Researcher: The target is a plasmid stabilization protein from Sphingomonas: MSRARWTRKAQQDLAAIDEYYADLSPACADRVGDAAIAAGGFLARNPFAGPQIEGMNARTWRVGQAPYLLVYRPDADGVSILRIVHGSTDWQGMPI

The starting binder is an antibody Fv: VH: QVQLVQSGAEVKKPGASVKVSCKAFGYTFTNHYIHWVRQAPGQGLEWVGWINAGNGDTKYAQKFQGRVTMTRDTSISTAYMELSRLRSDDTAVYYCARSRPVSYFSLGNVWGQGTMVTVSS VL: DIQMTQSPSSVSASVGDRVTIACRASQDIEFELNWYQQRPGKAPQLLIFAADKLPSGVPSRFSGSGSGTDFTLTINSLQPEDFATYYCQQSRDSPVTFGGGTKLEIK

Predicted complex (target, then binder):
């Protein structure tokens, strides 16, 4: 059965989105988080849908209409979600 | 606006049960976990457990296993914590707090106002 | 279970002081540590997440540092509204556990 597994770093990234925006736009944080989880499910069924990152064993996928990306990799029974990053940050230098 | 609103204070006798409610507003209730945390007067915070509001799965701290039951009613976006066989050292303020399903160990910034439960003979 | 130890249990300080609160985990929790502020009669409020990150709306005089087992919350210029109790909380594993708290008194 296809599944999305979220690494500890990806789980922390999701919590950071919720907590960083807690006072500004909790509804926006909720929408981004919901879209990220839904994108993980889609990628589990379509593991090669996202473009491969040059020089890495990982792929990216845009989270809804927000400027966030999932960094993920296909695995034996779906995908591993490695990070959630803001597209405007220097995320390619971040540990996976 | 995103918030959790809890039921009012309760006074109980030893041996009784109490059921505290936590109603969610302003977000999709079934996409989150609800944690329960208690605080005895003058004491620190103690985790009681969580419920997945979407599927009803629960996890309880071992201290409360067998005495606590967490439930939810998705039709009214409300979580419940029932504690049975009350004793005086169960006197505390009981808080609910939400978290995401994939990061359910991280209590966030959305907490209920707390419910005082007093157990006295 | 991951035990969290806070020190000191209370501290007295003057407005403008720099205050440091320590939190130690019984095993490696990487960066999975939160700090909460609780004012009397109120629910805890998230102050720091992931060891060193500030939520929106938290004043920049608060900072967090540390990794692994040793963590620190620092208040760089203590204000009257900062008297409260502070708790650390590990977010690595079940059961969720908190430090014993540090009561900050302004004097």

What is the site like?

Modeller: It is mostly helical, with a basic patch at Arg8 and Lys9, a hydrophobic area around Trp6, Leu14, Ala15 and Ile37, and an acidic region including Asp18, Glu19, Asp30 and Asp34. HC and LC mark the binder's heavy and light chain residues, numbered sequentially along each chain; unmarked residues are the target's. Every structure and binding outcome here is a computational prediction, not a measurement.

Researcher: What does the first step, HC Arg100Trp, do?

Modeller: Computed binding goes down. In CDR-H3, HC Arg100 forms salt bridges with Asp18, Asp30 and Asp34 and rests against Leu14 and Gly33. Tryptophan gives up that charge pairing, which may be why this variant cannot be placed reliably. The starting sequence remains the working design.

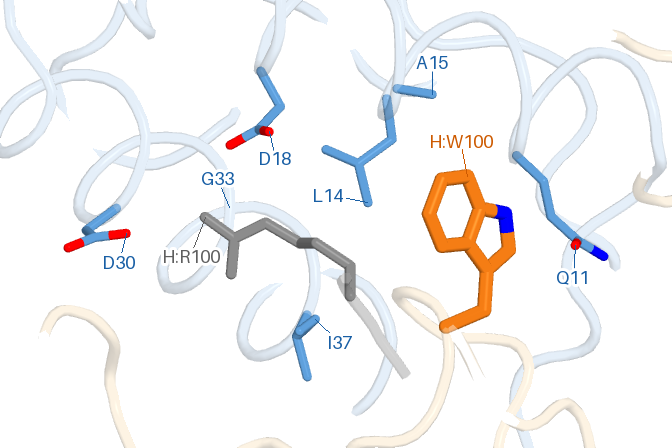
HC Arg100Trp, with the old side chain gray, the new one orange, and target residues including Asp18 and Asp30 blue. These views use one predicted model apiece and draw its polar contacts as dashes; only those that persist from model to model count as bonds in the text.

Researcher: And LC Arg92His, in CDR-L3?

Modeller: Computed binding holds level. Histidine removes a positive charge close to Arg8 while preserving the packing and backbone hydrogen bond there. That repulsion apparently costs little, and the arginine stays.

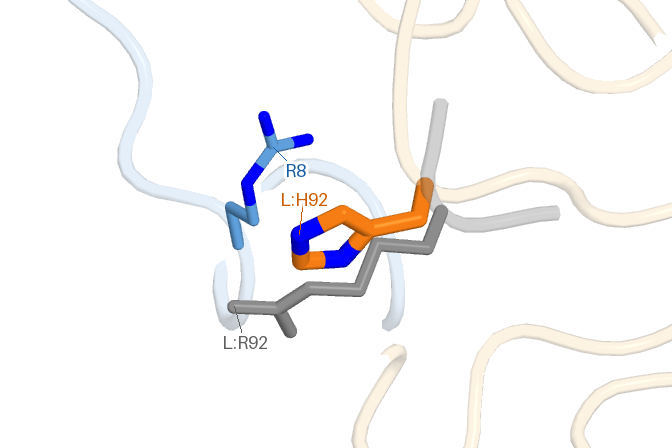
LC Arg92His beside the target's Arg8.

Researcher: What about LC Phe49Lys?

Modeller: It takes computed binding down. Although a framework residue, LC Phe49 lies against Ala16, Glu19 and Tyr20. Lysine could in principle pair with Glu19, but no dependable pose emerges. A broad ring probably covers this helix surface better than a flexible, charged chain, so phenylalanine is retained.

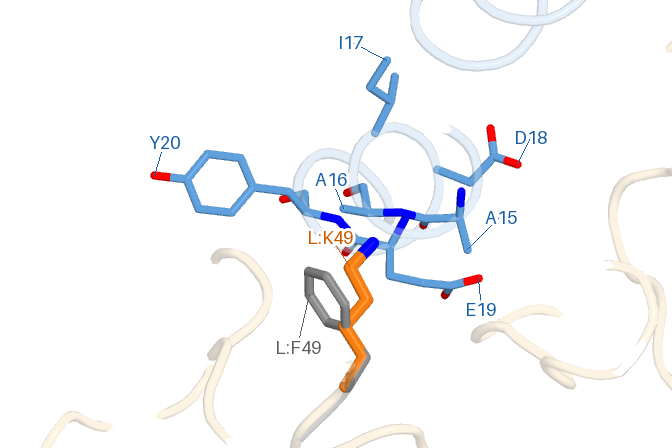
LC Phe49Lys laid onto the earlier pose, near Ala16, Glu19 and Tyr20.

Researcher: How does HC His32Asn fare?

Modeller: Computed binding goes down, and the edit is dropped. This CDR-H1 histidine only grazes Asp30, yet with asparagine the binder's placement becomes uncertain. So faint a contact does not explain the loss.

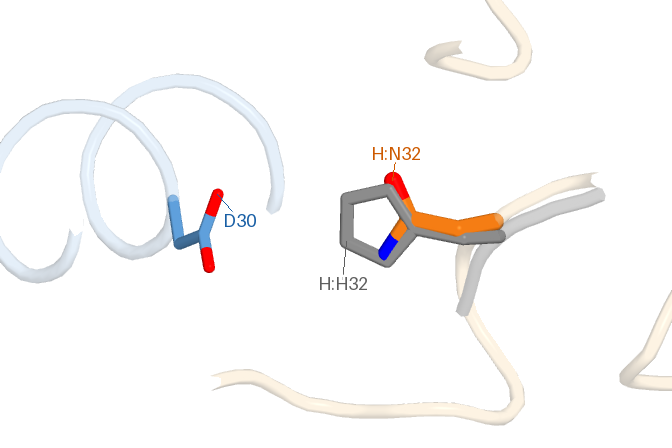
HC His32Asn overlaid on the earlier pose, with Asp30.

Researcher: What happens with LC Glu32Asp, in CDR-L1?

Modeller: Computed binding goes up. Aspartate, shorter by a methylene, keeps the salt bridge to Arg8 but gives up glutamate's packing against Gln12. Elsewhere, LC Ala50 now meets Gln12 and LC Pro55 meets Glu19, while LC Arg92 stops leaning on Arg8. The shorter acid may let the light chain settle more snugly. It enters the working design.

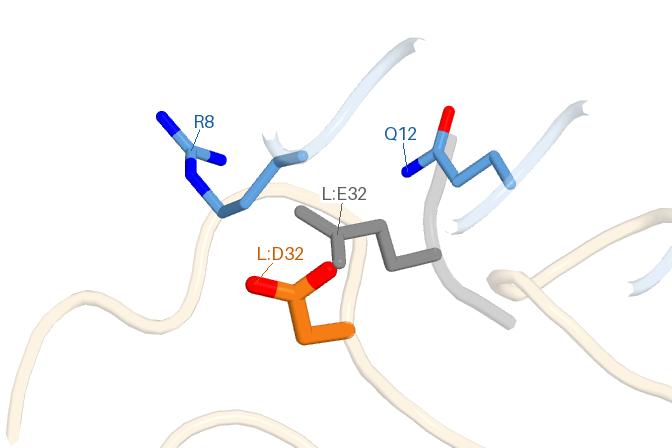
LC Glu32Asp with Arg8 and Gln12.

Researcher: And LC Pro55Ser, in CDR-L2?

Modeller: Computed binding is about the same. Proline's packing against Glu19 gives way to a hydrogen bond. LC Ser56 rearranges its bonding to Glu19 and reaches Asp23, but LC Leu46 loses its packing with Glu19. The exchanges seem to cancel, and proline stays.

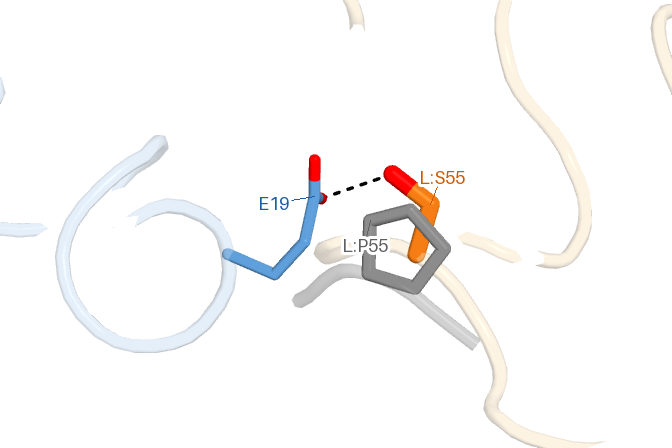
LC Pro55Ser next to Glu19.

Researcher: What about the neighbouring edit, LC Ser56Asn?

Modeller: It leaves computed binding essentially unchanged. Serine hydrogen-bonds to the backbone of Glu19, whereas asparagine bonds to the backbone of Tyr20 and rests on that residue. HC Asn109 also gains a hydrogen bond to Glu19. Either small polar residue appears to serve, and the working design keeps serine.

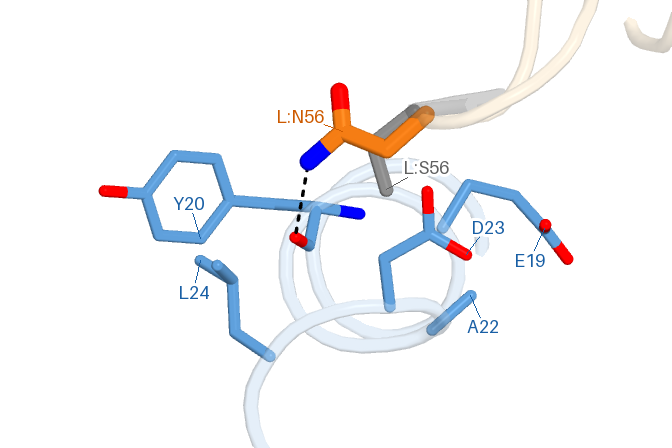
LC Ser56Asn with target residues including Glu19, Tyr20 and Asp23.

Researcher: What does LC Phe31Asp do?

Modeller: With this step computed binding goes up. The CDR-L1 phenylalanine merely brushes Gln12. Aspartate hydrogen-bonds to it and forms salt bridges with Arg8 and Lys9. The likely benefit is that a nearly idle ring becomes a charge complementary to the basic patch. The edit is carried forward.

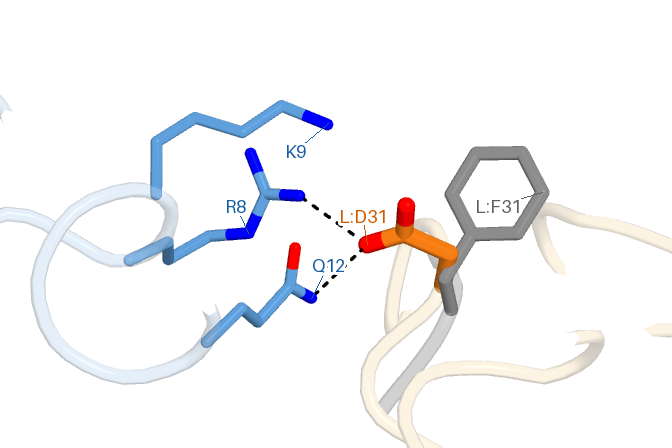
LC Phe31Asp with Arg8, Lys9 and Gln12.

Researcher: And HC Val102Pro, in CDR-H3?

Modeller: Computed binding goes down, so valine stays. It sits against Trp6 and Ile37, while proline keeps Trp6 but trades Ile37 for the polar Gln11. HC Arg100 also loses its hydrogen bond to the Ala29 backbone. Proline probably fits the hydrophobic area less well, and may constrain the loop awkwardly.

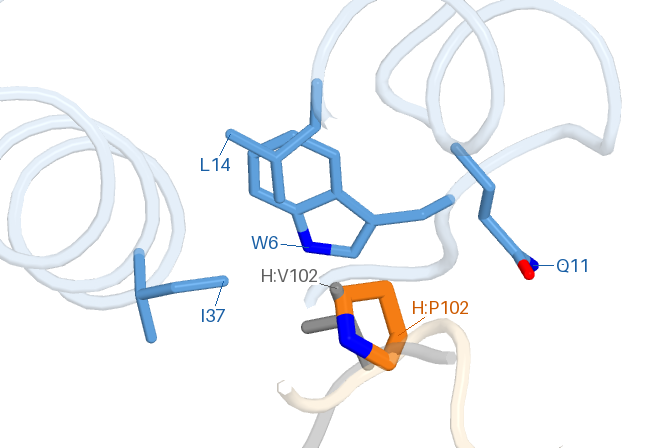
HC Val102Pro among Trp6, Gln11, Leu14 and Ile37.

Researcher: How does LC Pro55Gly compare?

Modeller: There is no real change in computed binding. Glycine loses most of proline's contact with Glu19, but HC Asn109 gains a hydrogen bond to that residue and LC Ser56 gains one to Asp23. As with serine, other contacts appear to compensate. The edit is not adopted.

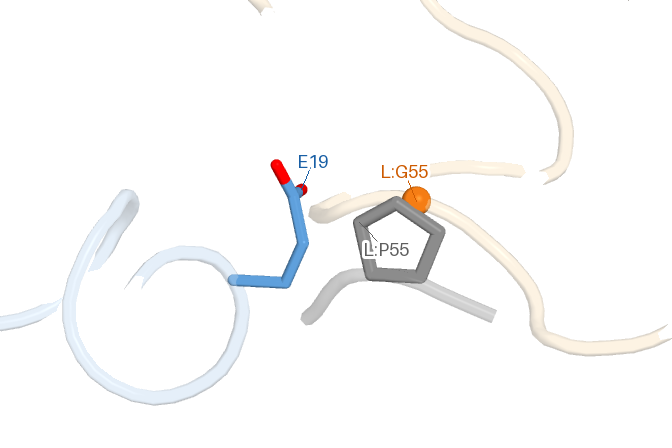
LC Pro55Gly beside Glu19.

Researcher: What about LC Phe49Ala?

Modeller: That sends computed binding down. In the working design the ring spans Ala15, Ala16 and Glu19, whereas alanine reaches only Glu19. New packing between HC Pro101 and Ile37 does not make up the difference. Together with the lysine result, this suggests a need for a large nonpolar surface, and phenylalanine remains.

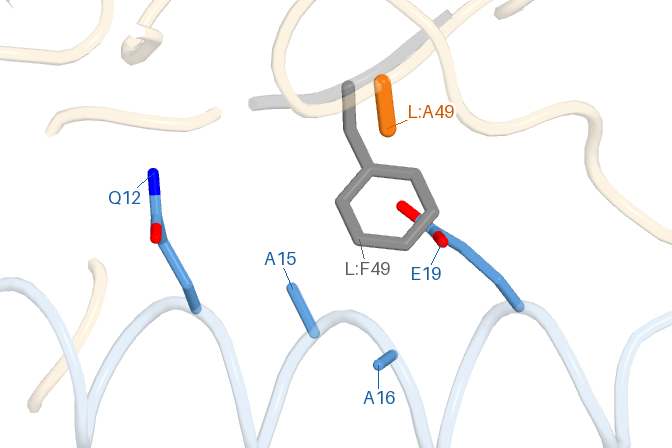
LC Phe49Ala with Gln12, Ala15, Ala16 and Glu19.

Researcher: What does HC Arg100Trp do on the current working design?

Modeller: Here computed binding goes up, and the edit is kept. Arginine's salt bridges to Asp18, Asp30 and Asp34 disappear, and tryptophan lies across Ala15, Asp18 and Glu19, hydrogen-bonding to Glu19. HC Thr28 gains hydrogen bonding to Asp30 and HC Asn31 meets Ile37, although HC Arg98 loses its salt bridge to Asp30 and LC Ser56 a backbone bond to Glu19.

The background differs from the first step only by LC Glu32Asp + LC Phe31Asp. Perhaps a better anchored light chain makes arginine's charge dispensable, letting the broad indole pay off. Neither light chain edit can be singled out for the reversal.

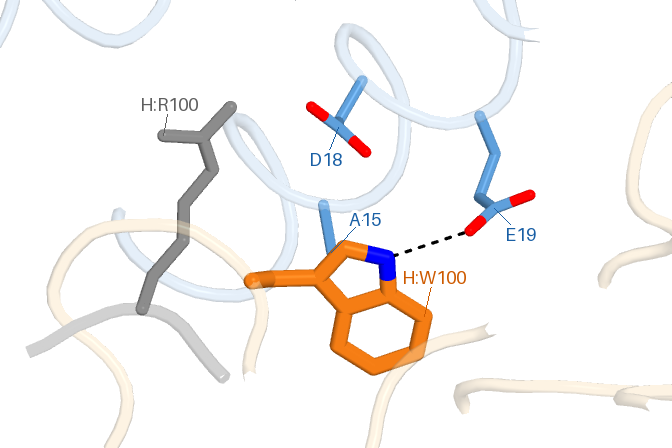
HC Arg100Trp with Ala15, Asp18 and Glu19, the old binder laid onto the new pose.

Researcher: And LC Ser91Lys, in CDR-L3?

Modeller: Computed binding goes down sharply. Serine has no consistent target contact, and lysine gains a salt bridge to Glu19, but the binder shifts. HC Thr28 loses its hydrogen bonding to Asp30 and HC Asn31 leaves Ile37, even as HC Arg98 regains Asp30. Making room for the long side chain seems to cost more than the new contacts return. Serine stays.

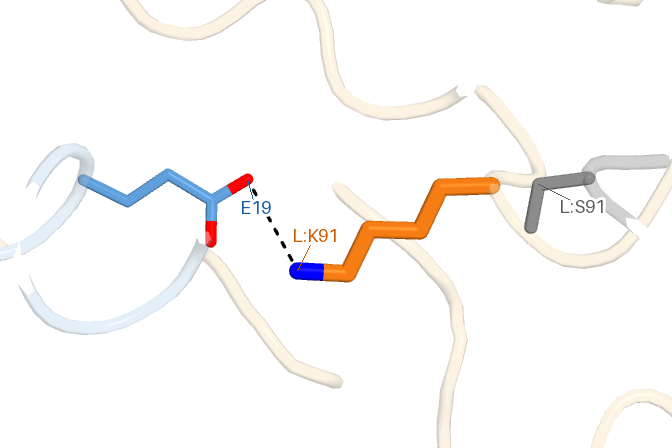
LC Ser91Lys with Glu19.

Researcher: What comes of HC Pro101Leu?

Modeller: Computed binding goes a long way down. This CDR-H3 proline rests on Leu14, while leucine finds no lasting contact. HC Trp100 picks up Leu14 and Asp30, HC Arg98 switches from Asp18 to Asp30, and HC Thr28 loses its bonds to Asp30. Proline's rigid ring probably holds the loop in shape, and it is retained.

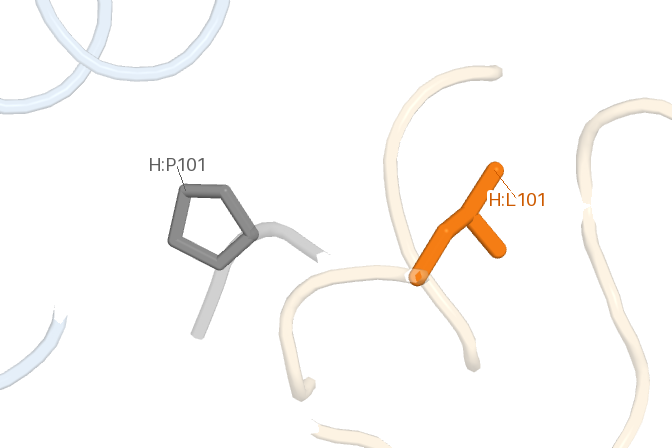
HC Pro101Leu, with the old binder laid onto the new pose.

Researcher: How about HC Tyr104Pro, in the same loop?

Modeller: Computed binding goes up, and proline joins the working design. Tyrosine has no stable contact and proline only skims Gln11, so the contacts do not account for the gain. A stiffer loop is one possibility.

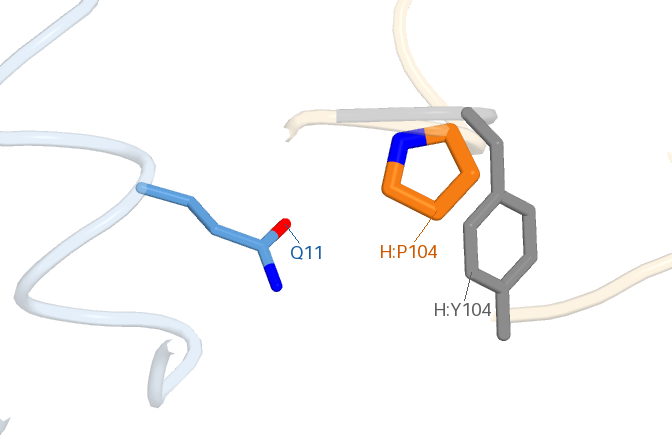
HC Tyr104Pro near Gln11.

Researcher: And LC Asp31Glu?

Modeller: It brings computed binding down. Despite having the same charge, glutamate loses the salt bridges to Arg8 and Lys9, and the hydrogen bond to Gln12 fades to a glancing touch. LC Arg92 regains packing with Arg8, which is not enough. The extra methylene likely misplaces the carboxylate, so aspartate stays.

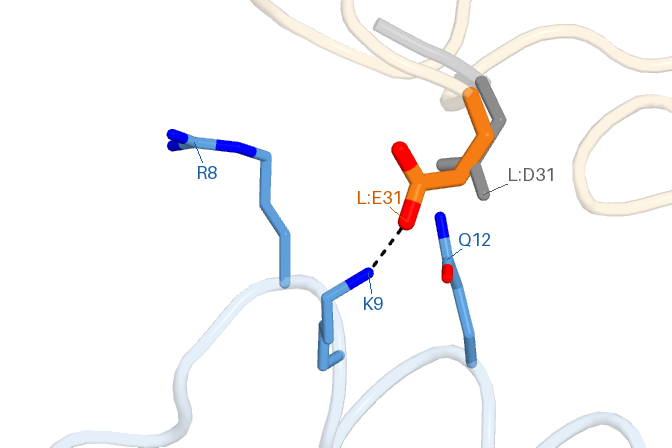
LC Asp31Glu with Arg8, Lys9 and Gln12.

Researcher: What does HC Trp100Lys do?

Modeller: Computed binding goes down steeply, and tryptophan is kept. The edit removes the ring that covers Ala15, Asp18 and Glu19, and the variant has no trustworthy pose. Positive charge alone appears insufficient here: lysine has neither tryptophan's surface nor arginine's branched hydrogen-bonding group.

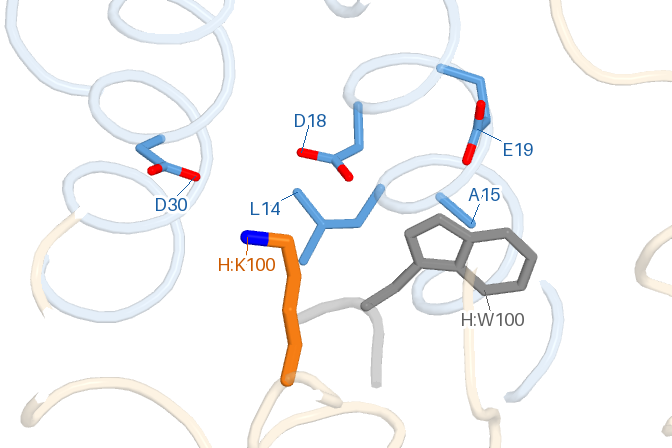
HC Trp100Lys with target residues including Ala15, Asp18 and Glu19.

Researcher: Which design is best overall?

Modeller: The one with HC Arg100Trp + HC Tyr104Pro + LC Phe31Asp + LC Glu32Asp. Its computed binding is far above the start's, and its interface is confidently predicted.

Its sequence is: VH: QVQLVQSGAEVKKPGASVKVSCKAFGYTFTNHYIHWVRQAPGQGLEWVGWINAGNGDTKYAQKFQGRVTMTRDTSISTAYMELSRLRSDDTAVYYCARSWPVSPFSLGNVWGQGTMVTVSS VL: DIQMTQSPSSVSASVGDRVTIACRASQDIEDDLNWYQQRPGKAPQLLIFAADKLPSGVPSRFSGSGSGTDFTLTINSLQPEDFATYYCQQSRDSPVTFGGGTKLEIK

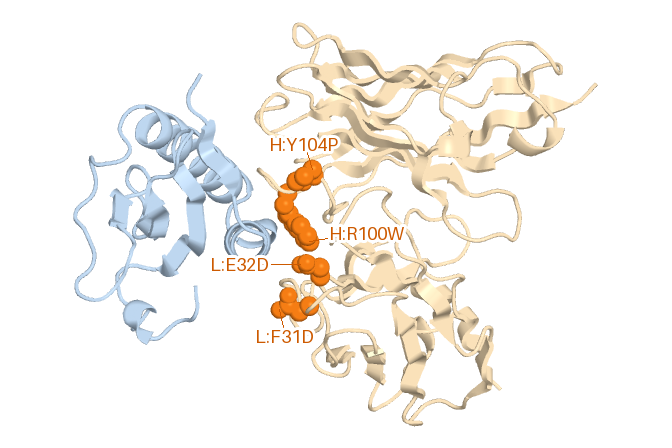
The final complex, with the target pale blue, the binder pale orange, and side chains that differ from the start as orange spheres.

Researcher: What does this target want from a binder?

Modeller: The predictions favor short acids at LC positions 31 and 32, facing Arg8, Lys9 and Gln12, and aromatic cover around Ala15 and Glu19 from LC Phe49 and HC Trp100. That tryptophan is favored only in the background carrying both aspartates. In CDR-H3 they also prefer HC Pro101 on Leu14, HC Val102 against Trp6 and Ile37, and proline at HC position 104. HC Thr28, HC Asn31 and HC Arg98 supply modelled polar contacts to the acidic region, though no edit tests them.

LC positions 55, 56 and 92 tolerate the substitutions tried. The predictions argue against lysine at LC 49, LC 91 or HC 100 despite the nearby acids, and against shrinking LC Phe49, lengthening the CDR-L1 aspartates, or putting asparagine at HC 32, leucine at HC 101 or proline at HC 102.